Interface replacements in a nanobody against a helix-turn-helix protein

Target, a helix-turn-helix DNA binding domain protein: MSLLADLAGLQPRTCPACDWAGARSKQERAEINTAVESAKRGEVQFTDVLRVLVKHGMPDMNPQSWRHHARNHHVPD

Starting nanobody, numbered sequentially along the chain: EVQLVESGGGLVQAGGSLRLSCAASGRTLIFYYIGWFRQAPGKERTFVARILGFLGDTYYADSVKGRFTISRDNAKNTVYLQMNSLKPEDTAIYYCAARRFLSGDGDYDYWGQGTQVTVSS

Modelled complex:
């Protein structure tokens, strides 16, 4: 289960990044998931992934919040 | 290790079009910038366009904006350069090149053999 699929499944009412990601094409979502998983393995930088996502229309967030979401697949309370 | 093979070059009349292909093997391109460069005889190699495999982020040299379009097909591990409204000044050997998507800038590490494009008046 990819981070983006996890975020879409959790979809808190105020998660604009989740809404944006869910509106991407199937191919785009697959690419996003691959990039996030590669960042979790240290193969690319979380900040670089964020930069590309924001350039493509994802709502910006501070790098610490992005890194936290990408590293943790927390189920809401 | 990435291996790149260009194809699609040839002779074309001014105002015509060509589509170049850059087929990659060895690694998937999603974490690579793939760039097209060109070199006319006796001149330095110059940048034409680049695309990031991830989400298709593109950038073009001013001299080709509006005439050339770079695209990719990640399933085929291939990058394309659609060249329209060709001018004699576009005559060159066209090279595709790849570098990893990293936070720092770097030179392109992998290069194809090149494909000749000749635009006659």
């Amino acid at each position: 289960m990819s981070l983006l699929a996890d975020l879409a499944g959790l979809q808190p009412r105020t998660c604009p990044a989740c809404d944006w990601a869910g509106a991407r094409s199937k191919q785009e979502r697959a690419e996003i998931n691959t990039a996030v998983e590669s960042a979790k393995r240290g193969e690319v930088q979380f900040t670089d992934v964020l930069r590309v996502l924001v350039k493509h229309g994802m709502p910006d967030m501070n790098p610490q919040s992005w890194r936290h979401h990408a590293r943790n697949h927390h189920v809401p309370d | 290790e990435v291996q790149l093979v260009e194809s699609g070059g040839g002779l074309v009349q001014a105002g015509g079009s060509l589509r170049l292909s850059c087929a990659a093997s060895g690694r998937t391109l999603i974490f690579y910038y793939i760039g097209w460069f060109r070199q006319a005889p006796g001149k330095e190699r110059t940048f034409v366009a680049r695309i990031l495999g991830f989400l298709g982020d593109t950038y073009y040299a001013d001299s080709v904006k509006g005439r050339f379009t770079i695209s990719r097909d990640n399933a085929k591990n291939t990058v394309y350069l659609q060249m329209n409204s060709l001018k004699p000044e576009d005559t060159a050997i066209y090279y595709c090149a790849a570098r990893r998507f990293l936070s720092g800038d770097g030179d392109y590490d992998y290069w194809g053999q090149g494909t000749q494009v000749t635009v006659s008046s």

All structures and binding outcomes here are computed predictions rather than measurements.

The first mutant is G53K/F101K/S103R. In the starting nanobody, Gly53 grazes target Glu31, Phe101 rests on target Asp48 and Val52, and Ser103 makes a backbone hydrogen bond to Asp48. The mutant is predicted to bind far worse, with no reliable pose. Three long cations may be hard to accommodate, even near acidic residues.

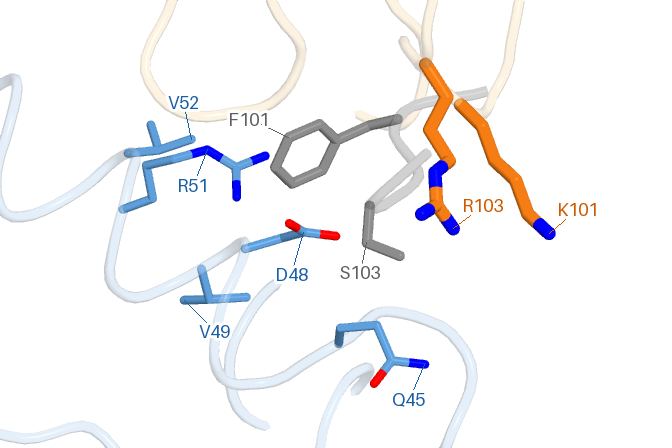
F101K/S103R overlaid on the starting pose near target Asp48 and Val52, with old side chains gray, new ones orange and target residues blue. Throughout, dashed lines are the polar contacts of just the one model drawn; a bond that most other predictions lack is treated as absent in the text.

F54L/F101M replaces two nanobody aromatics: Phe101, and Phe54 in CDR2, which covers target Glu31, Ile32, Ala35, Val49, Val52 and Leu53. It ranks higher and becomes the template, the design on which further mutants are built. Leu54 retains Glu31, Ala35 and Val52, and Met101 only Val52. Contacts shrink, so they do not explain the gain, although flexible aliphatic chains may fit these helices more easily.

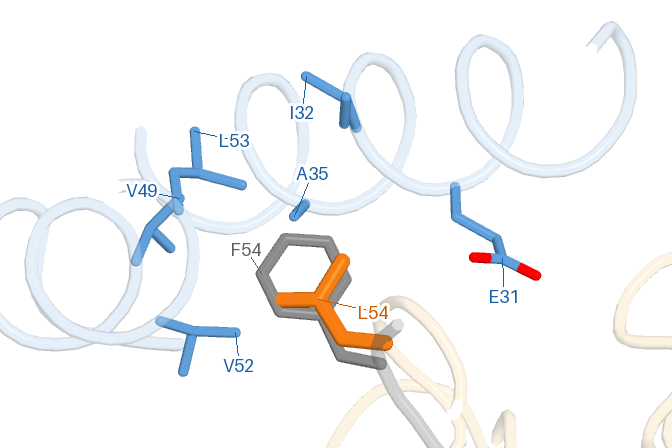
F54L beside target Glu31, Ala35 and Val52.

F31L/L54V alters template Phe31, which lies against target Ala35, Ser38 and Val44, together with Leu54. Predicted binding is much worse, and no dependable complex emerges. Valine may be too short to span both target helices.

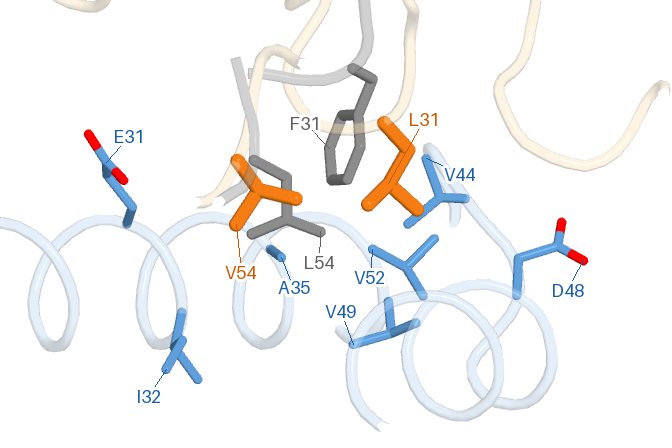
F31L/L54V near target Ala35, Val44 and Val52.

F31L/G53R/L54N changes the same two packing residues plus Gly53, beside target Glu31. This mutant ranks far lower and has no credible pose. Asparagine would put a polar amide on a largely nonpolar patch, and arginine may crowd the loop.

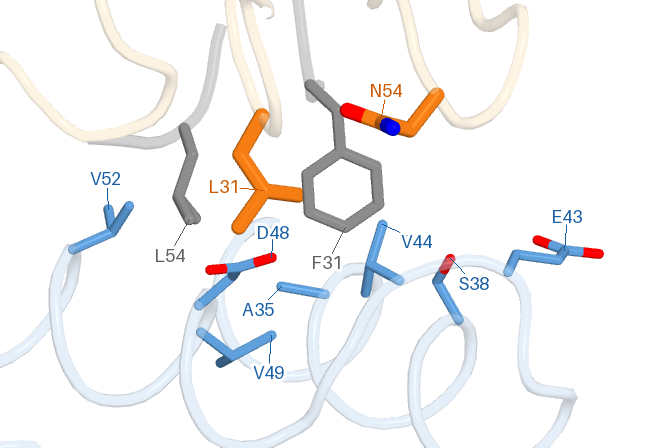
F31L/L54N near target Ala35, Val44 and Val52.

In I30L/F31S/L52I, Phe31 changes along with template Ile30, which touches target Glu31 and Thr34, and Leu52, which touches target Val52. The combination is expected to hurt greatly, and its placement is uncertain. Serine probably gives up too much hydrophobic surface.

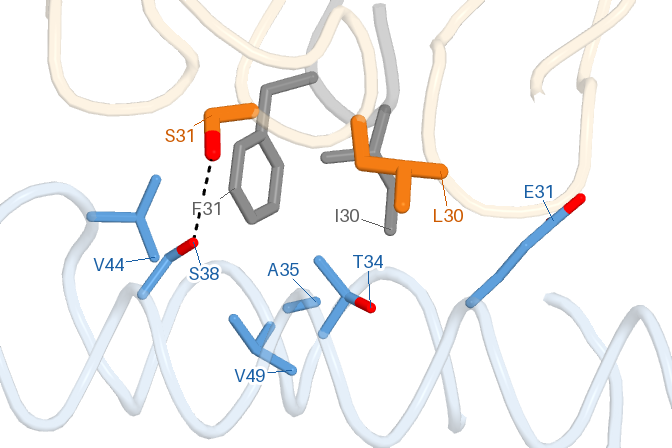
F31S/I30L near target Thr34, Ala35 and Val44.

I30K/D57A replaces Ile30 and template Asp57, which forms a salt bridge with target Lys55 and touches His56. It is a much poorer predicted binder, lacking a reliable pose. Alanine cannot form the bridge, and lysine may be a poor substitute for compact packing.

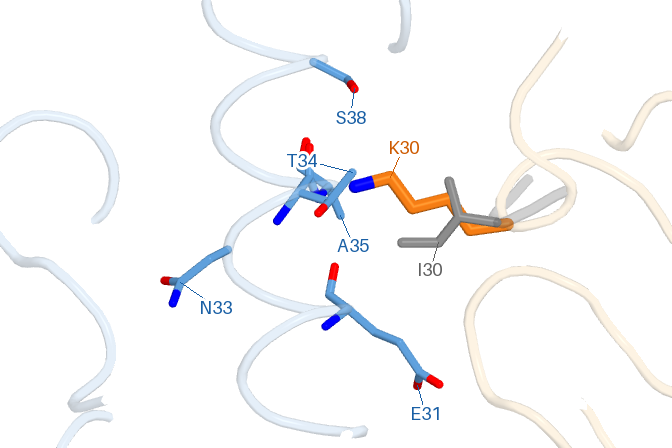
I30K overlaid on the template pose near target Glu31 and Thr34.

G53I/L55I changes Gly53 and template Leu55, which contacts target Glu28, Ile32, Leu53 and His56 while its backbone hydrogen-bonds to Glu31. The mutant ranks far lower, without a trustworthy placement. Two side chains branched close to the backbone could distort CDR2.

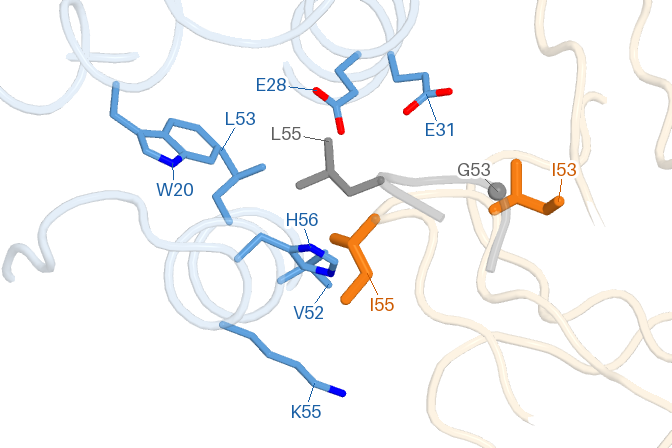
L55I/G53I overlaid on the template pose near target Glu28, Glu31 and His56.

I30L/F31L/L52F revisits the nanobody residues facing target Thr34, Val44 and Val52, respectively. It is predicted to bind worse. Leu30 moves to target Ala35, Leu31 meets Val44 and Asp48, and Phe52 stays on Val52. The Lys55 salt bridge and hydrogen bonds from nanobody Asn74 and Arg100 disappear, suggesting that repacking disturbs the polar contacts.

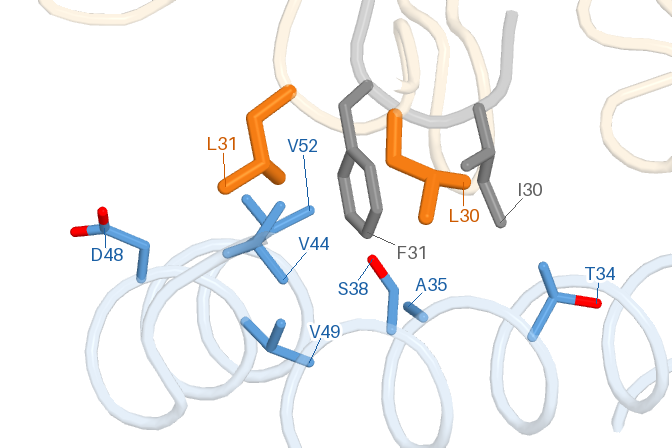
F31L/I30L near target Ala35, Val44 and Asp48.

F31L/D57E alters Phe31, on target Ala35, Ser38 and Val44, and Asp57, the partner of target Lys55. This pair is expected to help and is carried forward. Leu31 keeps only Val44, Glu57 preserves the salt bridge, and nanobody Leu54 gains target Ile32 and Leu53. Closer seating of CDR2 may outweigh the loss of nanobody Arg100's hydrogen bond to the target Glu43 backbone.

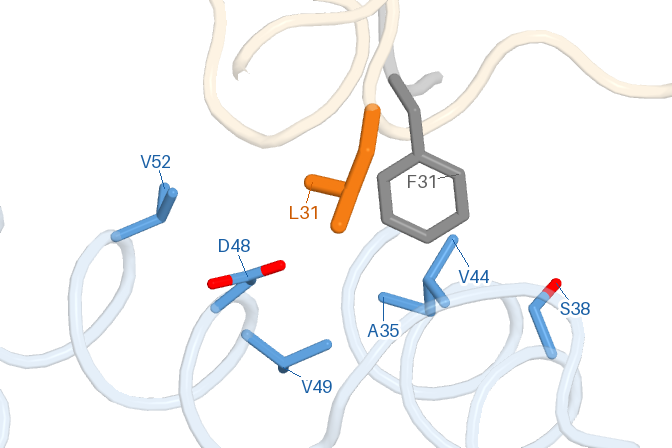
F31L near target Ala35, Ser38 and Val44.

I30H/L54Y/E57Y replaces template Ile30, now on target Glu31, Thr34 and Ala35, the extensively packed Leu54, and the salt-bridging Glu57. Predicted binding is far worse, with no convincing pose. Polar rings may suit the aliphatic sites poorly, and Tyr57 lacks the negative charge.

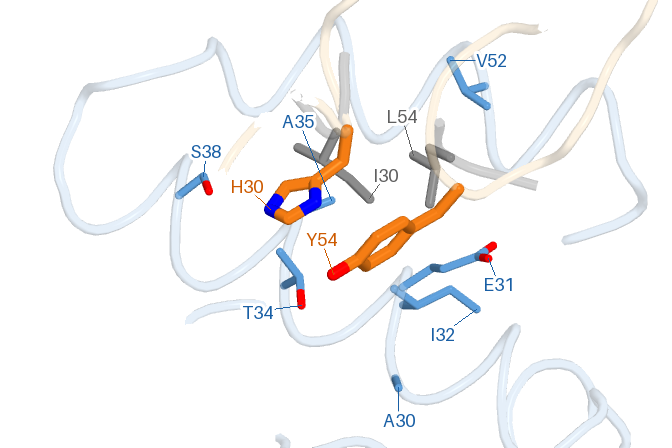
L54Y/I30H overlaid on the template pose near target Glu31, Ala35 and Val52.

E57V/L102M changes Glu57, paired with target Lys55, and Leu102 in CDR3, which rests on target Asp48. The result is a poorer predicted binder. Val57 touches Lys55 without a salt bridge, and Met102 only brushes Asp48 and Arg51. The lost charge pair is a plausible cause, though nanobody Leu54 and Leu55 also leave target Leu53.

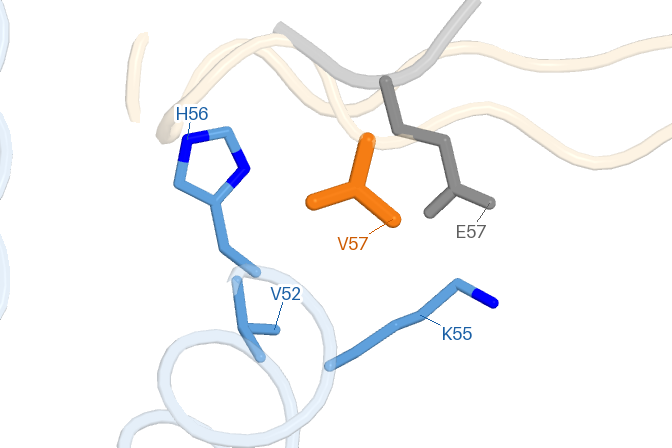
E57V beside target Lys55 and His56.

T28Y/E57W replaces template Thr28, which scarcely reaches target Thr34, and the Lys55 partner Glu57. It ranks much lower and cannot be placed reliably. Again the salt bridge is removed, and two large rings may add crowding.

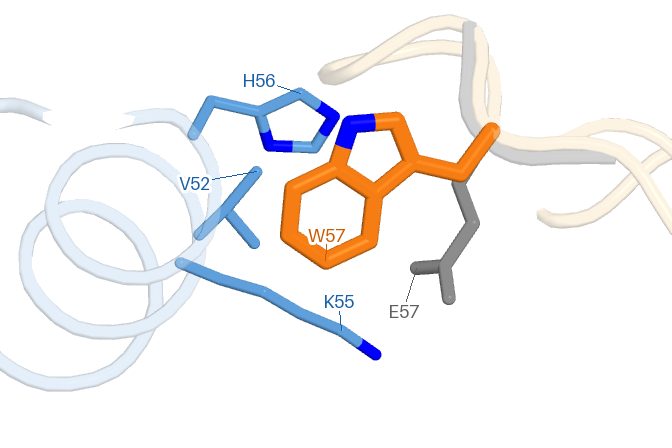
E57W overlaid on the template pose near target Lys55 and His56.

I30V/L55R/L102W changes the template residues lying on target Thr34, Ile32 and Asp48, respectively. These replacements are expected to hurt severely, and no dependable pose results. Arg55 would bring charge against target Ile32 and Leu53, although the other changes may contribute.

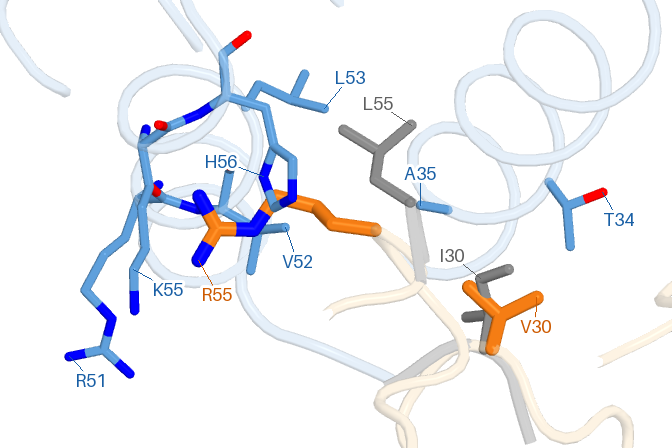
L55R/I30V overlaid on the template pose near target Thr34, Leu53 and His56.

E57D/L102V/S103D alters Glu57 at target Lys55, Leu102 at target Asp48, and Ser103, which now has no stable contact. The mutant is predicted to bind better and becomes the template. Asp57 keeps the salt bridge, while Val102 only skims the target. Asp103 forms a salt bridge with target Arg51 and a backbone hydrogen bond to Asp48, and nanobody Met101 gains Asp48 and Val49. The added charge pair may anchor CDR3, but its effect is not isolated.

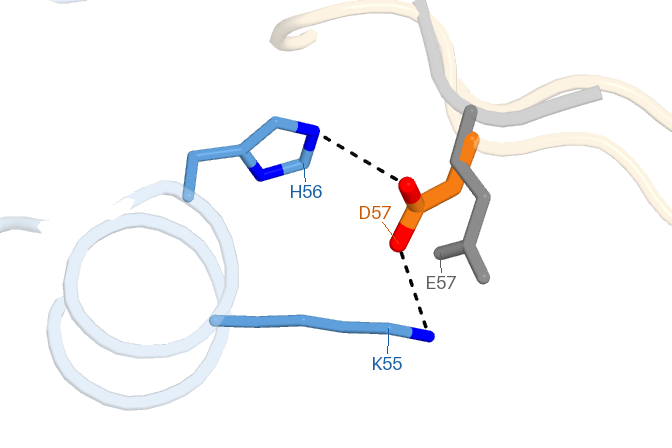
E57D beside target Lys55 and His56.

G53N/L55F/D57I changes Gly53 near target Glu31, Asp57 at target Lys55, and Leu55, which now also reaches target Trp20 and hydrogen-bonds through its backbone to His56. It ranks far lower. Asn53 adds no contact, Phe55 keeps the packing partners but loses the His56 hydrogen bond, and Ile57 touches only His56. The missing polar bonds probably contribute.

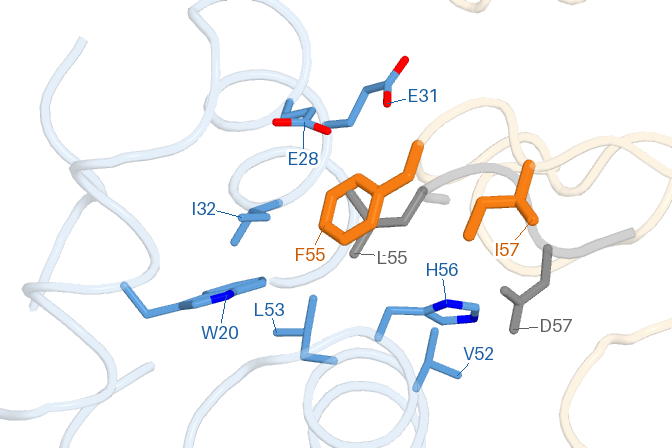
L55F/D57I near target Trp20, Ile32 and His56.

I30K/L31F/L55S replaces template Ile30 on target Glu31 and Thr34, Leu31 on Ala35 and Ser38, and Leu55 in its site beside Trp20. This is a far poorer predicted binder, with an unresolved pose. Serine would likely leave that site underfilled.

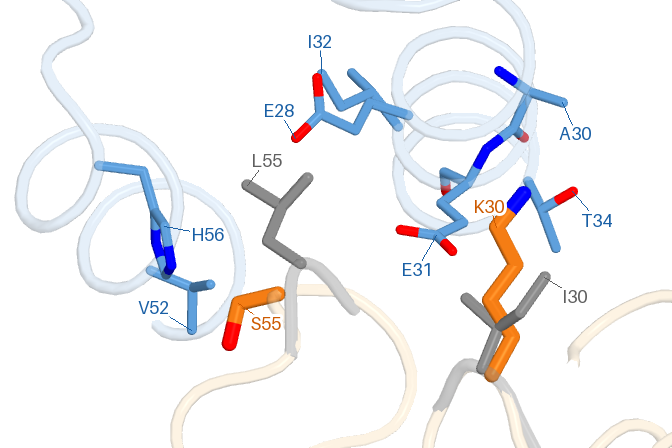
L55S/I30K overlaid on the template pose near target Glu31, Ile32 and His56.

I30L/L55F makes hydrophobic replacements at Ile30, beside target Thr34, and Leu55, beside target Trp20 and His56. It is predicted to bind much worse. The pose shifts: Leu30 trades target Glu31 for Ala35, Phe55 loses Trp20 and the His56 hydrogen bond, and nanobody Leu52 and Leu54 leave target Val52 and Ile32, respectively. Shape therefore appears to matter beyond hydrophobicity.

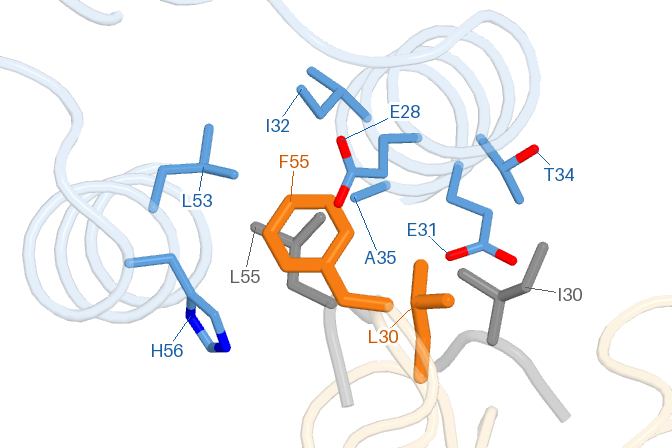
L55F/I30L near target Thr34, Ile32 and His56.

T28L/L55I changes Thr28, at the fringe near target Thr34, and Leu55, packed among target Trp20, Ile32 and Leu53. The mutant ranks far lower, with no reliable pose. Because Thr28 makes so little contact, isoleucine's different branching at 55 is the likelier cause.

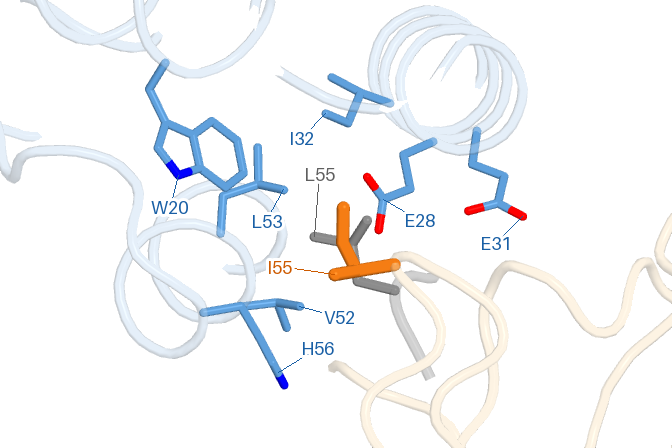
L55I near target Trp20, Ile32 and His56.

The best design carries F31L/F54L/F101M/L102V/S103D. It is predicted to bind far better than the starting nanobody, although its modelled interface is only moderately confident.

Final sequence: EVQLVESGGGLVQAGGSLRLSCAASGRTLILYYIGWFRQAPGKERTFVARILGLLGDTYYADSVKGRFTISRDNAKNTVYLQMNSLKPEDTAIYYCAARRMVDGDGDYDYWGQGTQVTVSS

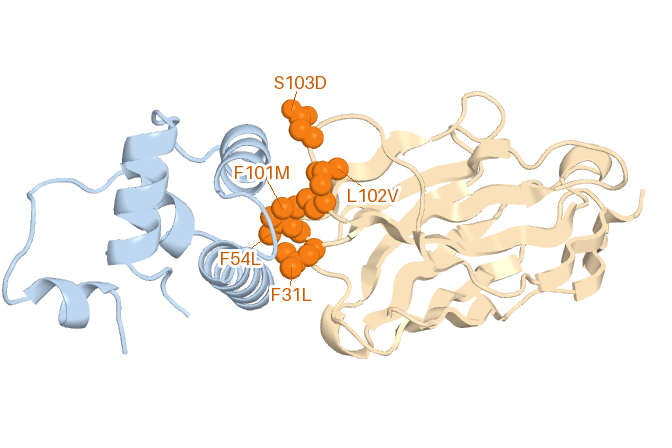
The final complex, with the target pale blue, the nanobody pale orange and side chains differing from the start as orange spheres.

The predictions favor an aliphatic core bordered by charge pairs, with the caveat that every mutant combines replacements. Nanobody Leu54 and Leu55 carry the core, covering target Trp20, Ile32, Ala35, Val52, Leu53 and His56. Ile30, Leu31, Leu52 and Met101 extend the packing to target Thr34, Ser38, Val52 and Val49. An acidic side chain is favored at nanobody position 57, facing target Lys55, and aspartate at 103, facing target Arg51. Framework Arg72 and Asn74 supply a salt bridge and a hydrogen bond to target Glu31.

The predictions argue against replacing nanobody Ile30, Gly53 or Leu55, or removing the charge at 57, since every mutant doing so ranks lower. At 54, leucine is preferred to the smaller, polar or aromatic residues tried. Added positive charges and large rings are best avoided, as they appear only in poorer predicted binders.